# Mutational analysis of a minibinder against a hemerythrin-like protein

The target was a hemerythrin-like domain-containing protein from Bryobacterales.

Target sequence: MIDMIRPETLFGEQGDTLSRPLEHLKACHRRIEERLDTLERIAAHIDSDREEAVAALGRVFAFLDSSGALHTADEEESVFPRLTPRLERAEMSFVAGLEHDHTTAHQLYTELKKRAAEGDYGARFRGVIERLVAHYRKHIAKEDEVLDSLCREKLTPPELAEISQEMVARRHT

Starting minibinder: SEVDAAAEALKELAQRGGSEEDRRQLIERVRAVAEILKRELTDDERILLKYMKKAAQREIRKIERAQ

Predicted structure:
Amino acid sequence: MIDMIRPETLFGEQGDTLSRPLEHLKACHRRIEERLDTLERIAAHIDSDREEAVAALGRVFAFLDSSGALHTADEEESVFPRLTPRLERAEMSFVAGLEHDHTTAHQLYTELKKRAAEGDYGARFRGVIERLVAHYRKHIAKEDEVLDSLCREKLTPPELAEISQEMVARRHT
Amino acid sequence: SEVDAAAEALKELAQRGGSEEDRRQLIERVRAVAEILKRELTDDERILLKYMKKAAQREIRKIERAQ
């Protein structure tokens, strides 16, 4: 249970992450990866341990609808617009591909929620989990390696401060 | 391509920044990109122009605030 007024809510789980926006983004990747691991366990146990698996699925949805959505907004509204003007052509195409990855992940996530809402936990449900997990892992690997490197090379300290301020504001709406 | 040229033009202007002439040129390029965005584009083309336009609009606001 998260207390209503705690510094960890403002700084994430590592206590300093919003003041260090690139470190915050990578820490969120680890939390998302934990939820991807949970999705795989849900798929493996949905038939044998239905009640527990459905409860775990609900907690994954709560995380992705909150922290996951904020993560995407941090990148698309704060990072990408500042990074893209500083990039060479091929690097711009890489970032455009990351935005496409976000769209694909959203489509798969929406389908997963639809299957769950309809009580459809069969082969299509498990197939959507498999595709979502594989897609997200590949996407996160690109961000951990290439996006992080580009941001550290190209973004200035004033730009990082602006990103941090926007990330804080986004969480206090 | 037309998308590539539009993105490069915005990139060059955003890096120059600061003058009233730069502001006028940025506004014109944002308008041109907005027209391209009305067309049928691939997802990659749309995303590239989307973020270049957002960056240019931020630079325009910075110049306006400095006035």

All structures and binding effects described here were computed, and none has been tested experimentally.

## Contacts from binder helices 1 and 3

The first step, D4F, replaced a helix 1 aspartate that packed against target Arg89 and formed a salt bridge with it. The variant's affinity was estimated to be lower than that of the starting design, which remained the reference. No reliable complex emerged, plausibly because phenylalanine cannot pair with the arginine's charge.

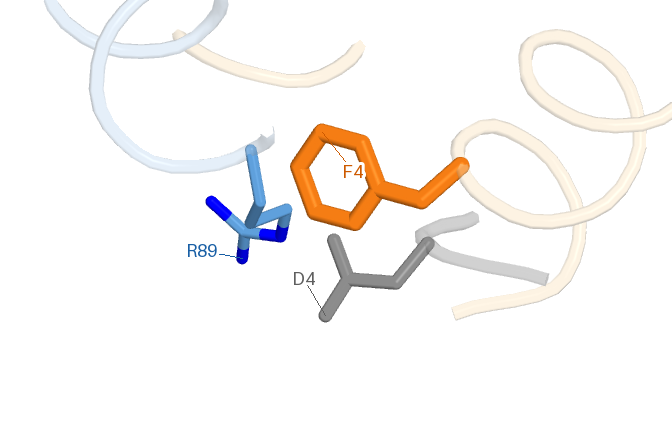
D4F near target Arg89, overlaid on the earlier pose, with the old side chain gray, the new one orange and target residues blue. Here and below, any dashes link polar atoms that lie close in one sampled model; only those that persist from model to model count as bonds in the text.

In helix 3, Y51K removed a tyrosine that lay against target Glu76, Phe80, Pro81, Thr84 and Glu99, hydrogen bonding to the last. Following this mutation, the target was predicted to be bound worse. The binder's placement became uncertain, suggesting that a flexible, charged chain could not replace the broad ring.

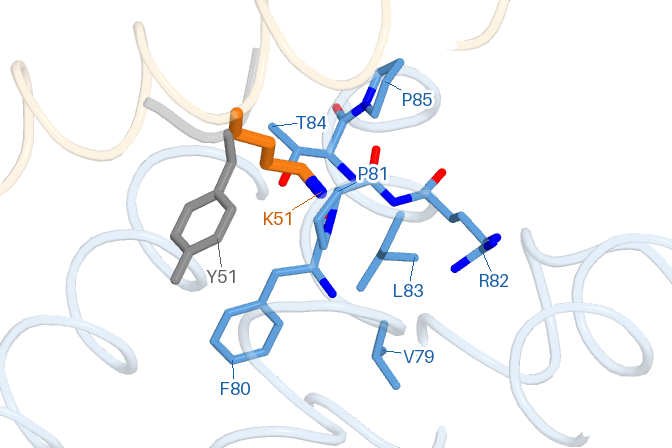
Y51K overlaid on the earlier pose, near target Phe80, Pro81, Thr84 and Pro85.

I47W enlarged a residue that packed on target Ala96, Glu99 and His100. For predicted binding, the mutation was strongly beneficial, and the variant became the reference. Trp47 packed against His100 and hydrogen bonded to it. The pose shifted: binder Leu48 reached target Arg89, binder Tyr51 left target Glu76 and Pro81 and hydrogen bonded to Thr84, and binder Lys50 lost its salt bridge to target Glu99. The gain may have come from this reseating as much as from the indole itself.

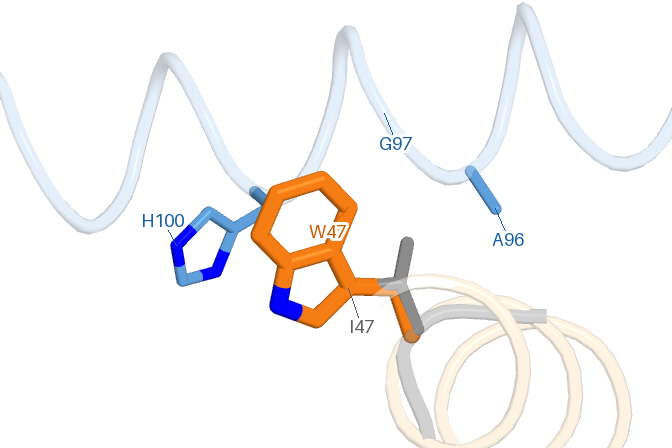
I47W beside target Ala96, Gly97 and His100, with the old binder overlaid on the new pose.

The next step combined Y51F and R58H. Binder Tyr51 now touched target Phe80, Val95, Ala96 and Glu99 besides bonding to Thr84, while binder Arg58 rested on target Pro81. In sum, the pair was a large predicted setback. Phe51 kept most of the packing but lost the Thr84 hydrogen bond and the Glu99 contact, and His58 still met Pro81. The missing hydroxyl was a plausible cause, although the two mutations were not separated.

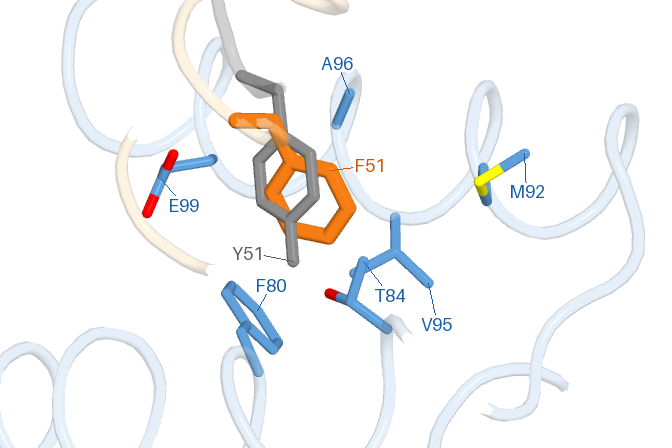
Y51F among target Phe80, Thr84, Met92, Val95, Ala96 and Glu99.

E8F and K54P were then introduced together. Binder Glu8 only grazed target Met92, whereas binder Lys54 formed salt bridges with target Glu76 and Glu99. Estimated affinity fell far below that of the reference, and no dependable pose was found. Proline removed the positive charge and probably disturbed helix 3, but Phe8 may also have contributed.

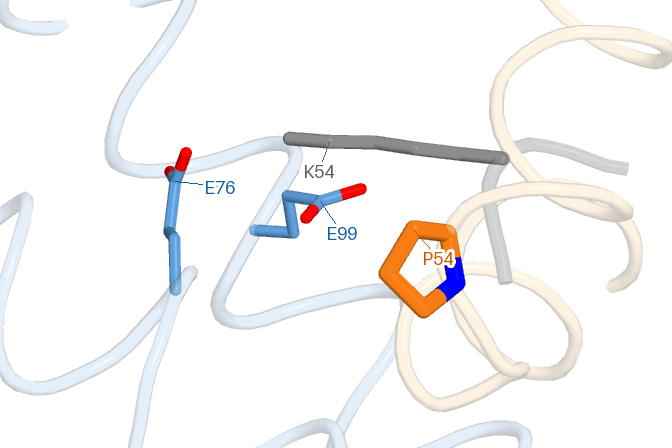
K54P overlaid on the earlier pose, near target Glu76 and Glu99.

Another pairing, D44E with K54E, lengthened a binder aspartate that had no stable target contact and reversed the charge of the same lysine. Following these mutations, the target was expected to be bound much worse. The complex could not be modeled with confidence. Repulsion between binder Glu54 and target Glu76 and Glu99 was a likely explanation, though this step alone could not establish it.

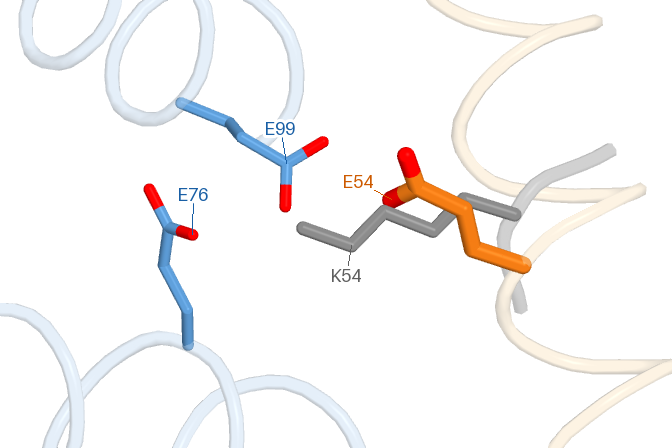
K54E overlaid on the earlier pose, near target Glu76 and Glu99.

## The surface around target Arg89

Binder Leu48 packed against target Arg89 and Met92, and L48F put an aromatic ring in its place. For computed binding, this was highly detrimental. Phe48 kept both contacts and added target Ser93, but binder Met52 lost its hold on target Thr84. The bulkier ring may have pushed the neighboring helical turn away from the target.

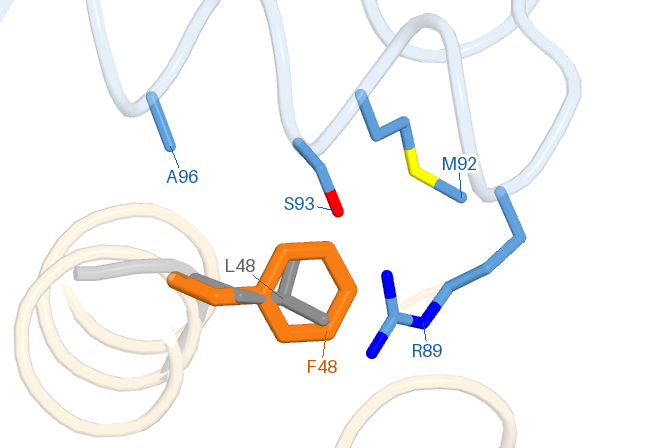
L48F beside target Arg89, Met92, Ser93 and Ala96.

L48R placed a positive charge at the same contact with target Arg89 and Met92. The prediction amounted to a major setback, with no well-defined binding arrangement. The new arginine probably repelled Arg89 and made a poor partner for the nonpolar methionine.

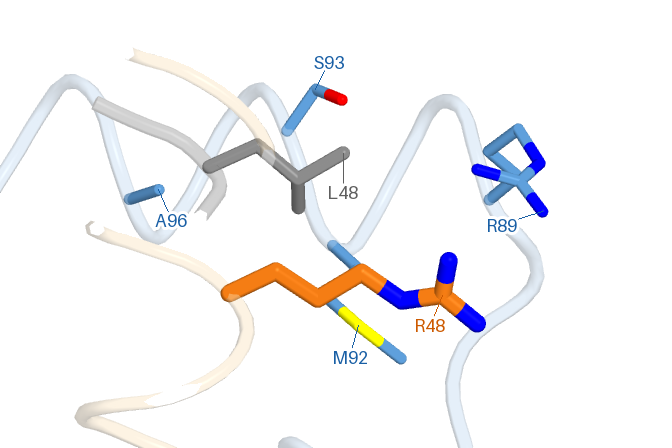
L48R beside target Arg89, Met92, Ser93 and Ala96.

L48I and Y51R together altered that leucine and the binder tyrosine spanning target Phe80, Thr84, Val95, Ala96 and Glu99. The variant's affinity was estimated to be much lower than the reference's, and its position on the target was unresolved. Loss of the ring for a charged chain recalled Y51K, but the different branching of isoleucine could also have mattered.

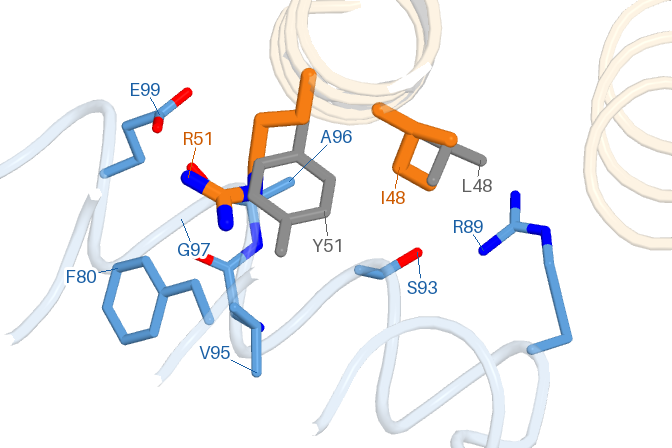
Y51R and L48I overlaid on the earlier pose, near target Phe80, Arg89, Ser93, Val95, Ala96 and Glu99.

D4G deleted the binder side chain that paired with target Arg89. Afterwards, the target was predicted to be bound far less well, and no credible pose remained. Glycine could not form the salt bridge, and its flexibility may also have weakened helix 1.

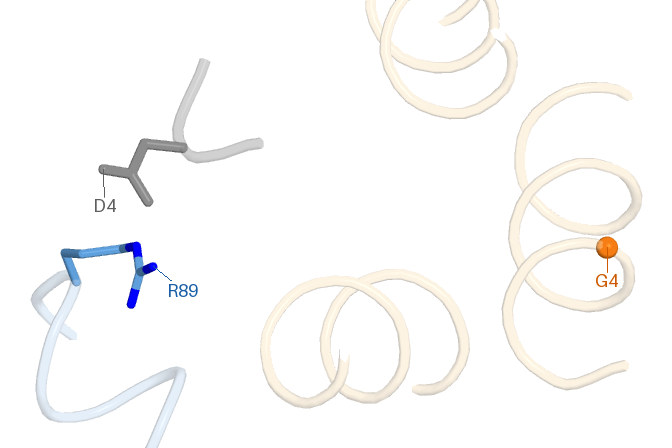
D4G overlaid on the earlier pose, near target Arg89.

D4E and K54Y lengthened the acidic partner of target Arg89 and replaced the lysine bridging target Glu76 and Glu99. As far as modeled binding went, the combination was severely detrimental. It gave no trustworthy complex. As in the earlier Lys54 variants, a positive charge was lost beside the glutamates, but a poor fit of Glu4 could not be excluded.

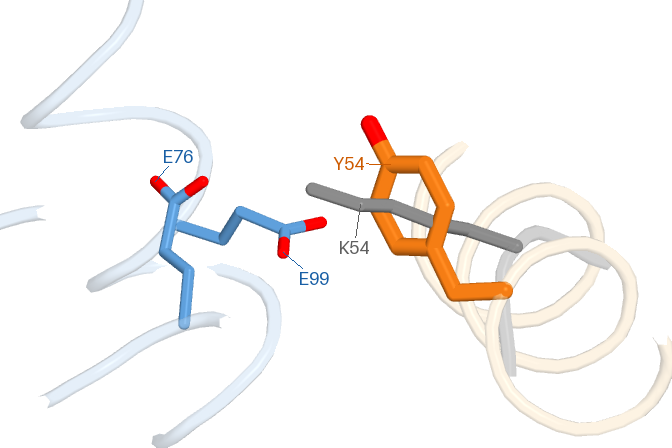
K54Y overlaid on the earlier pose, near target Glu76 and Glu99.

D44E was next made alone, at a binder position without a persistent target contact. The computed result was an improvement, and the variant became the reference. Glu44 made no lasting contact either, but binder Trp47 now also packed on target Ala96 and Gly97. The effect was presumably indirect, perhaps reflecting glutamate's greater preference for helices. This result also implicated K54E in the earlier paired loss.

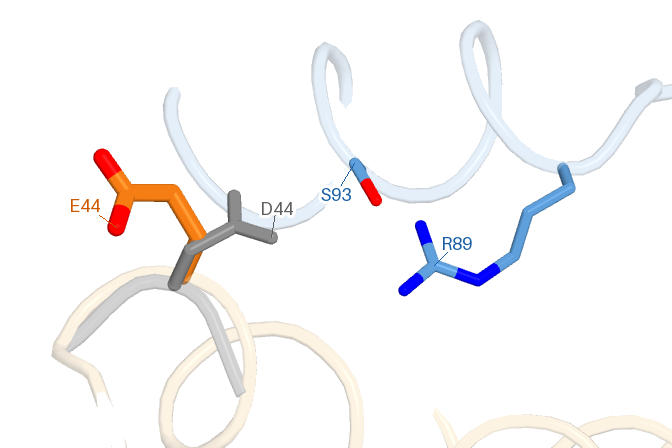
D44E with target Arg89 and Ser93.

## The flanks of the interface

W47I restored the original isoleucine where tryptophan lay against target Ala96, Gly97 and His100. Affinity was estimated to be far lower than that of the reference. Ile47 touched Ala96 and Glu99 but not His100, and the pose shifted. Binder Lys50 and Tyr51 recovered contacts of the starting design, while binder Gln15 left target Pro85. In this background, tryptophan apparently held the binder in the more favorable position.

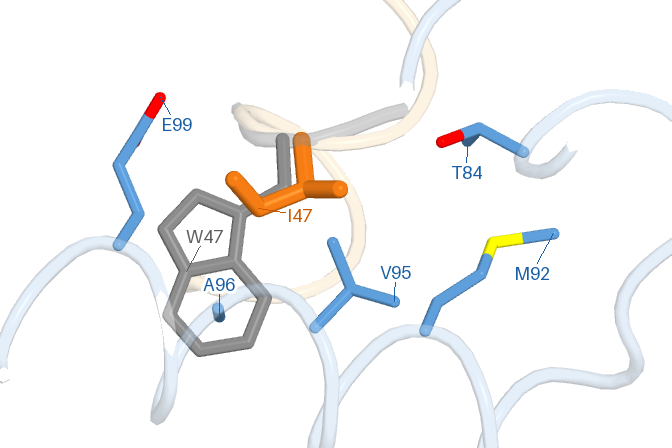
W47I near target Thr84, Met92, Val95, Ala96 and Glu99, with the old binder overlaid on the new pose.

In helix 1, Q15A shortened a glutamine that packed on target Pro85 and hydrogen bonded to its backbone. Following this mutation, the target was predicted to be bound about as well as before, and the reference was retained. Ala15 only brushed Pro85, so the glutamine's contacts seemed to contribute little.

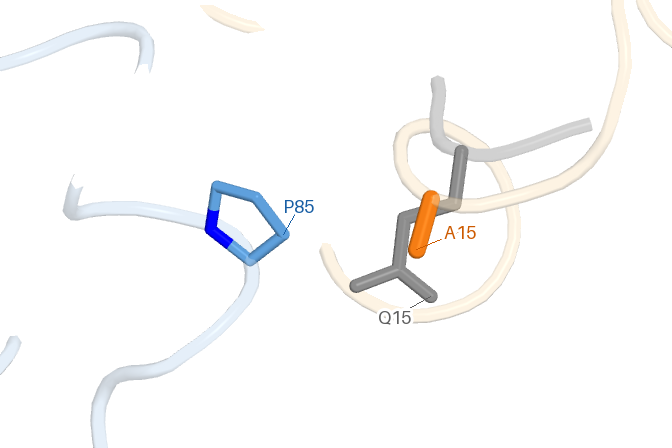
Q15A beside target Pro85.

R58I replaced a binder arginine that, in this reference, hydrogen bonded to the backbone of target Glu76, formed a salt bridge with Glu77 and packed on Pro81. For predicted binding, it was strongly detrimental. Ile58 touched target Arg82 instead, the pose shifted, and binder Lys11 lost its hydrogen bond to the backbone of target Leu87. Together with the R58H variant, this suggested that a long, positively charged side chain helped to position this end of helix 3.

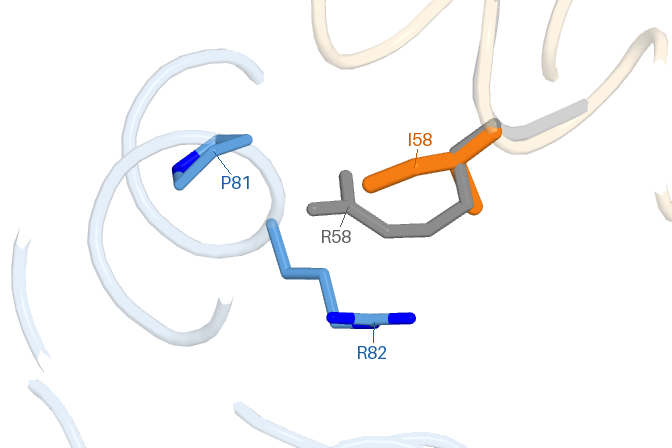
R58I near target Pro81 and Arg82, with the old binder overlaid on the new pose.

## The helical bundle and the face around target Met92

M52K exchanged a binder methionine packed against target Thr84 and Met92 for a lysine. Overall, this was a large computed setback, and the binder could not be placed reliably. Although similar in length, lysine probably brought a charge into a site that favored nonpolar packing.

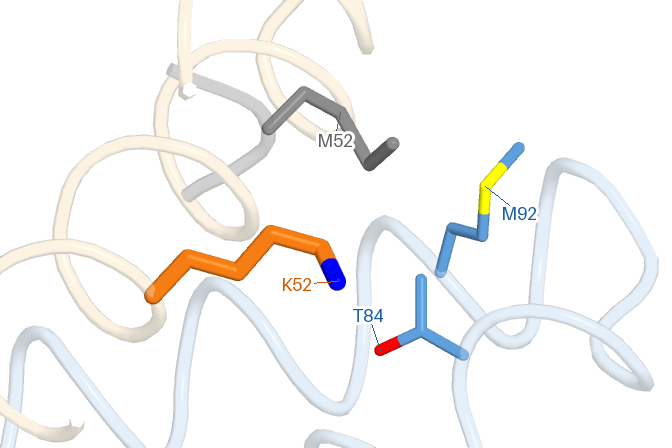
M52K overlaid on the earlier pose, near target Thr84 and Met92.

L48A trimmed the leucine lying against target Arg89 and Met92. Its estimated affinity was much lower than the reference's, and no convincing complex was obtained. Alanine was probably too small to fill the site. With larger, charged and differently branched replacements all appearing in poorer variants, the position seemed to need leucine's particular shape.

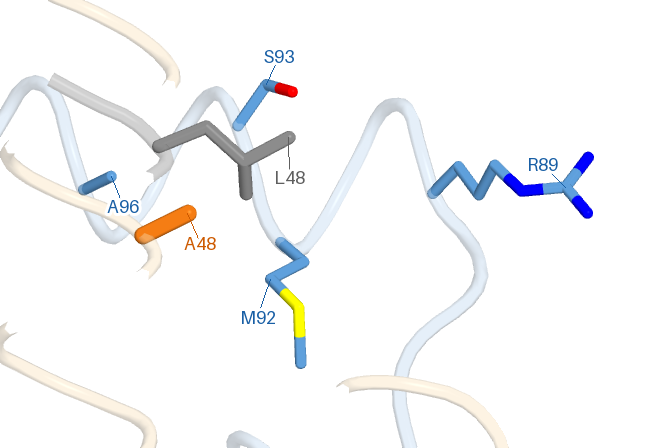
L48A beside target Arg89, Met92, Ser93 and Ala96.

R29L and W47I were then combined. Binder Arg29, in helix 2, had no regular contact with the target, while binder Trp47 packed on target Ala96, Gly97 and His100. Following these mutations, the target was predicted to be bound far better, and the variant became the reference. Leu29 also stayed off the target, and Ile47 packed on Ala96 and His100. Binder Ala7 and Tyr51 gained contact with target Met92, and binder Leu10 with target Thr84, whereas binder Gln15 and Met52 left target Pro85 and Thr84, respectively.

Because W47I alone had been strongly unfavorable in the same reference, the difference could be traced to R29L. Its own contacts offered no explanation, but leucine may have changed how the binder's helices packed together and presented helix 1. R29L was never examined alongside Trp47.

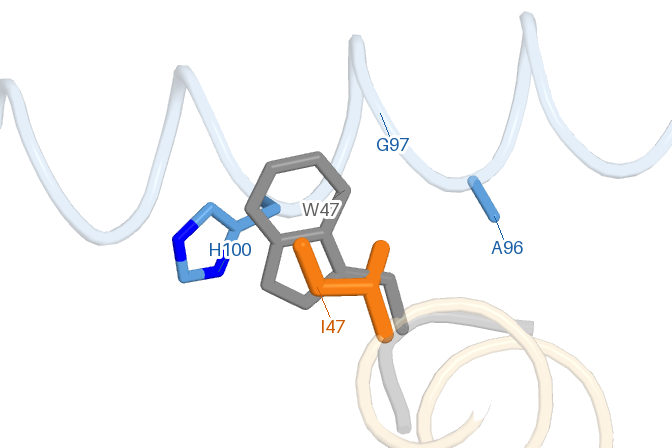
W47I beside target Ala96, Gly97 and His100.

## Requirements of the target surface

The best design overall was this last variant, which differed from the start only by R29L and D44E. It had a confidently modeled interface and was predicted to bind far better than the starting design.

Final minibinder: SEVDAAAEALKELAQRGGSEEDRRQLIELVRAVAEILKRELTDEERILLKYMKKAAQREIRKIERAQ

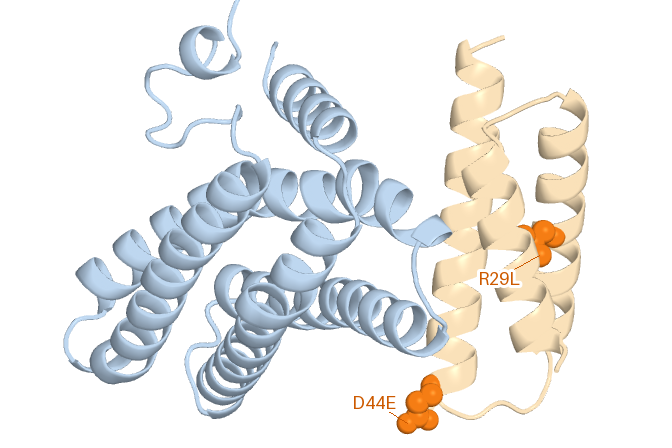
The final complex, with the target pale blue, the binder pale orange and side chains that differ from the start shown as orange spheres.

The predictions favored a largely nonpolar center on helix 3. Binder Leu48 fitted against target Arg89 and Met92, binder Met52 against Met92, and binder Tyr51 lay across target Met92, Val95, Ala96 and Glu99 while hydrogen bonding to Thr84. Position 47 accommodated a hydrophobic residue beside target Ala96 and His100, with tryptophan preferred over isoleucine while Arg29 was present, and isoleucine serving well with Leu29.

Around this center, the models favored complementary charges: binder Asp4 for target Arg89, and binder Arg58 for the acidic patch, where it finally paired with target Glu76 and Glu99. Keeping binder Lys54 also appeared prudent, although it was only changed in pairs and had no steady contact in the final complex. Binder Lys11 bonded to the backbone of target Leu87 but was never varied, and binder Gln15 appeared dispensable. Leu29 and Glu44 of the binder seemed to help indirectly.

The predictions argued against placing charges at binder positions 48, 51 and 52, enlarging or shrinking Leu48, removing the charge of Asp4 or Arg58, and setting an acidic side chain opposite the target's glutamates.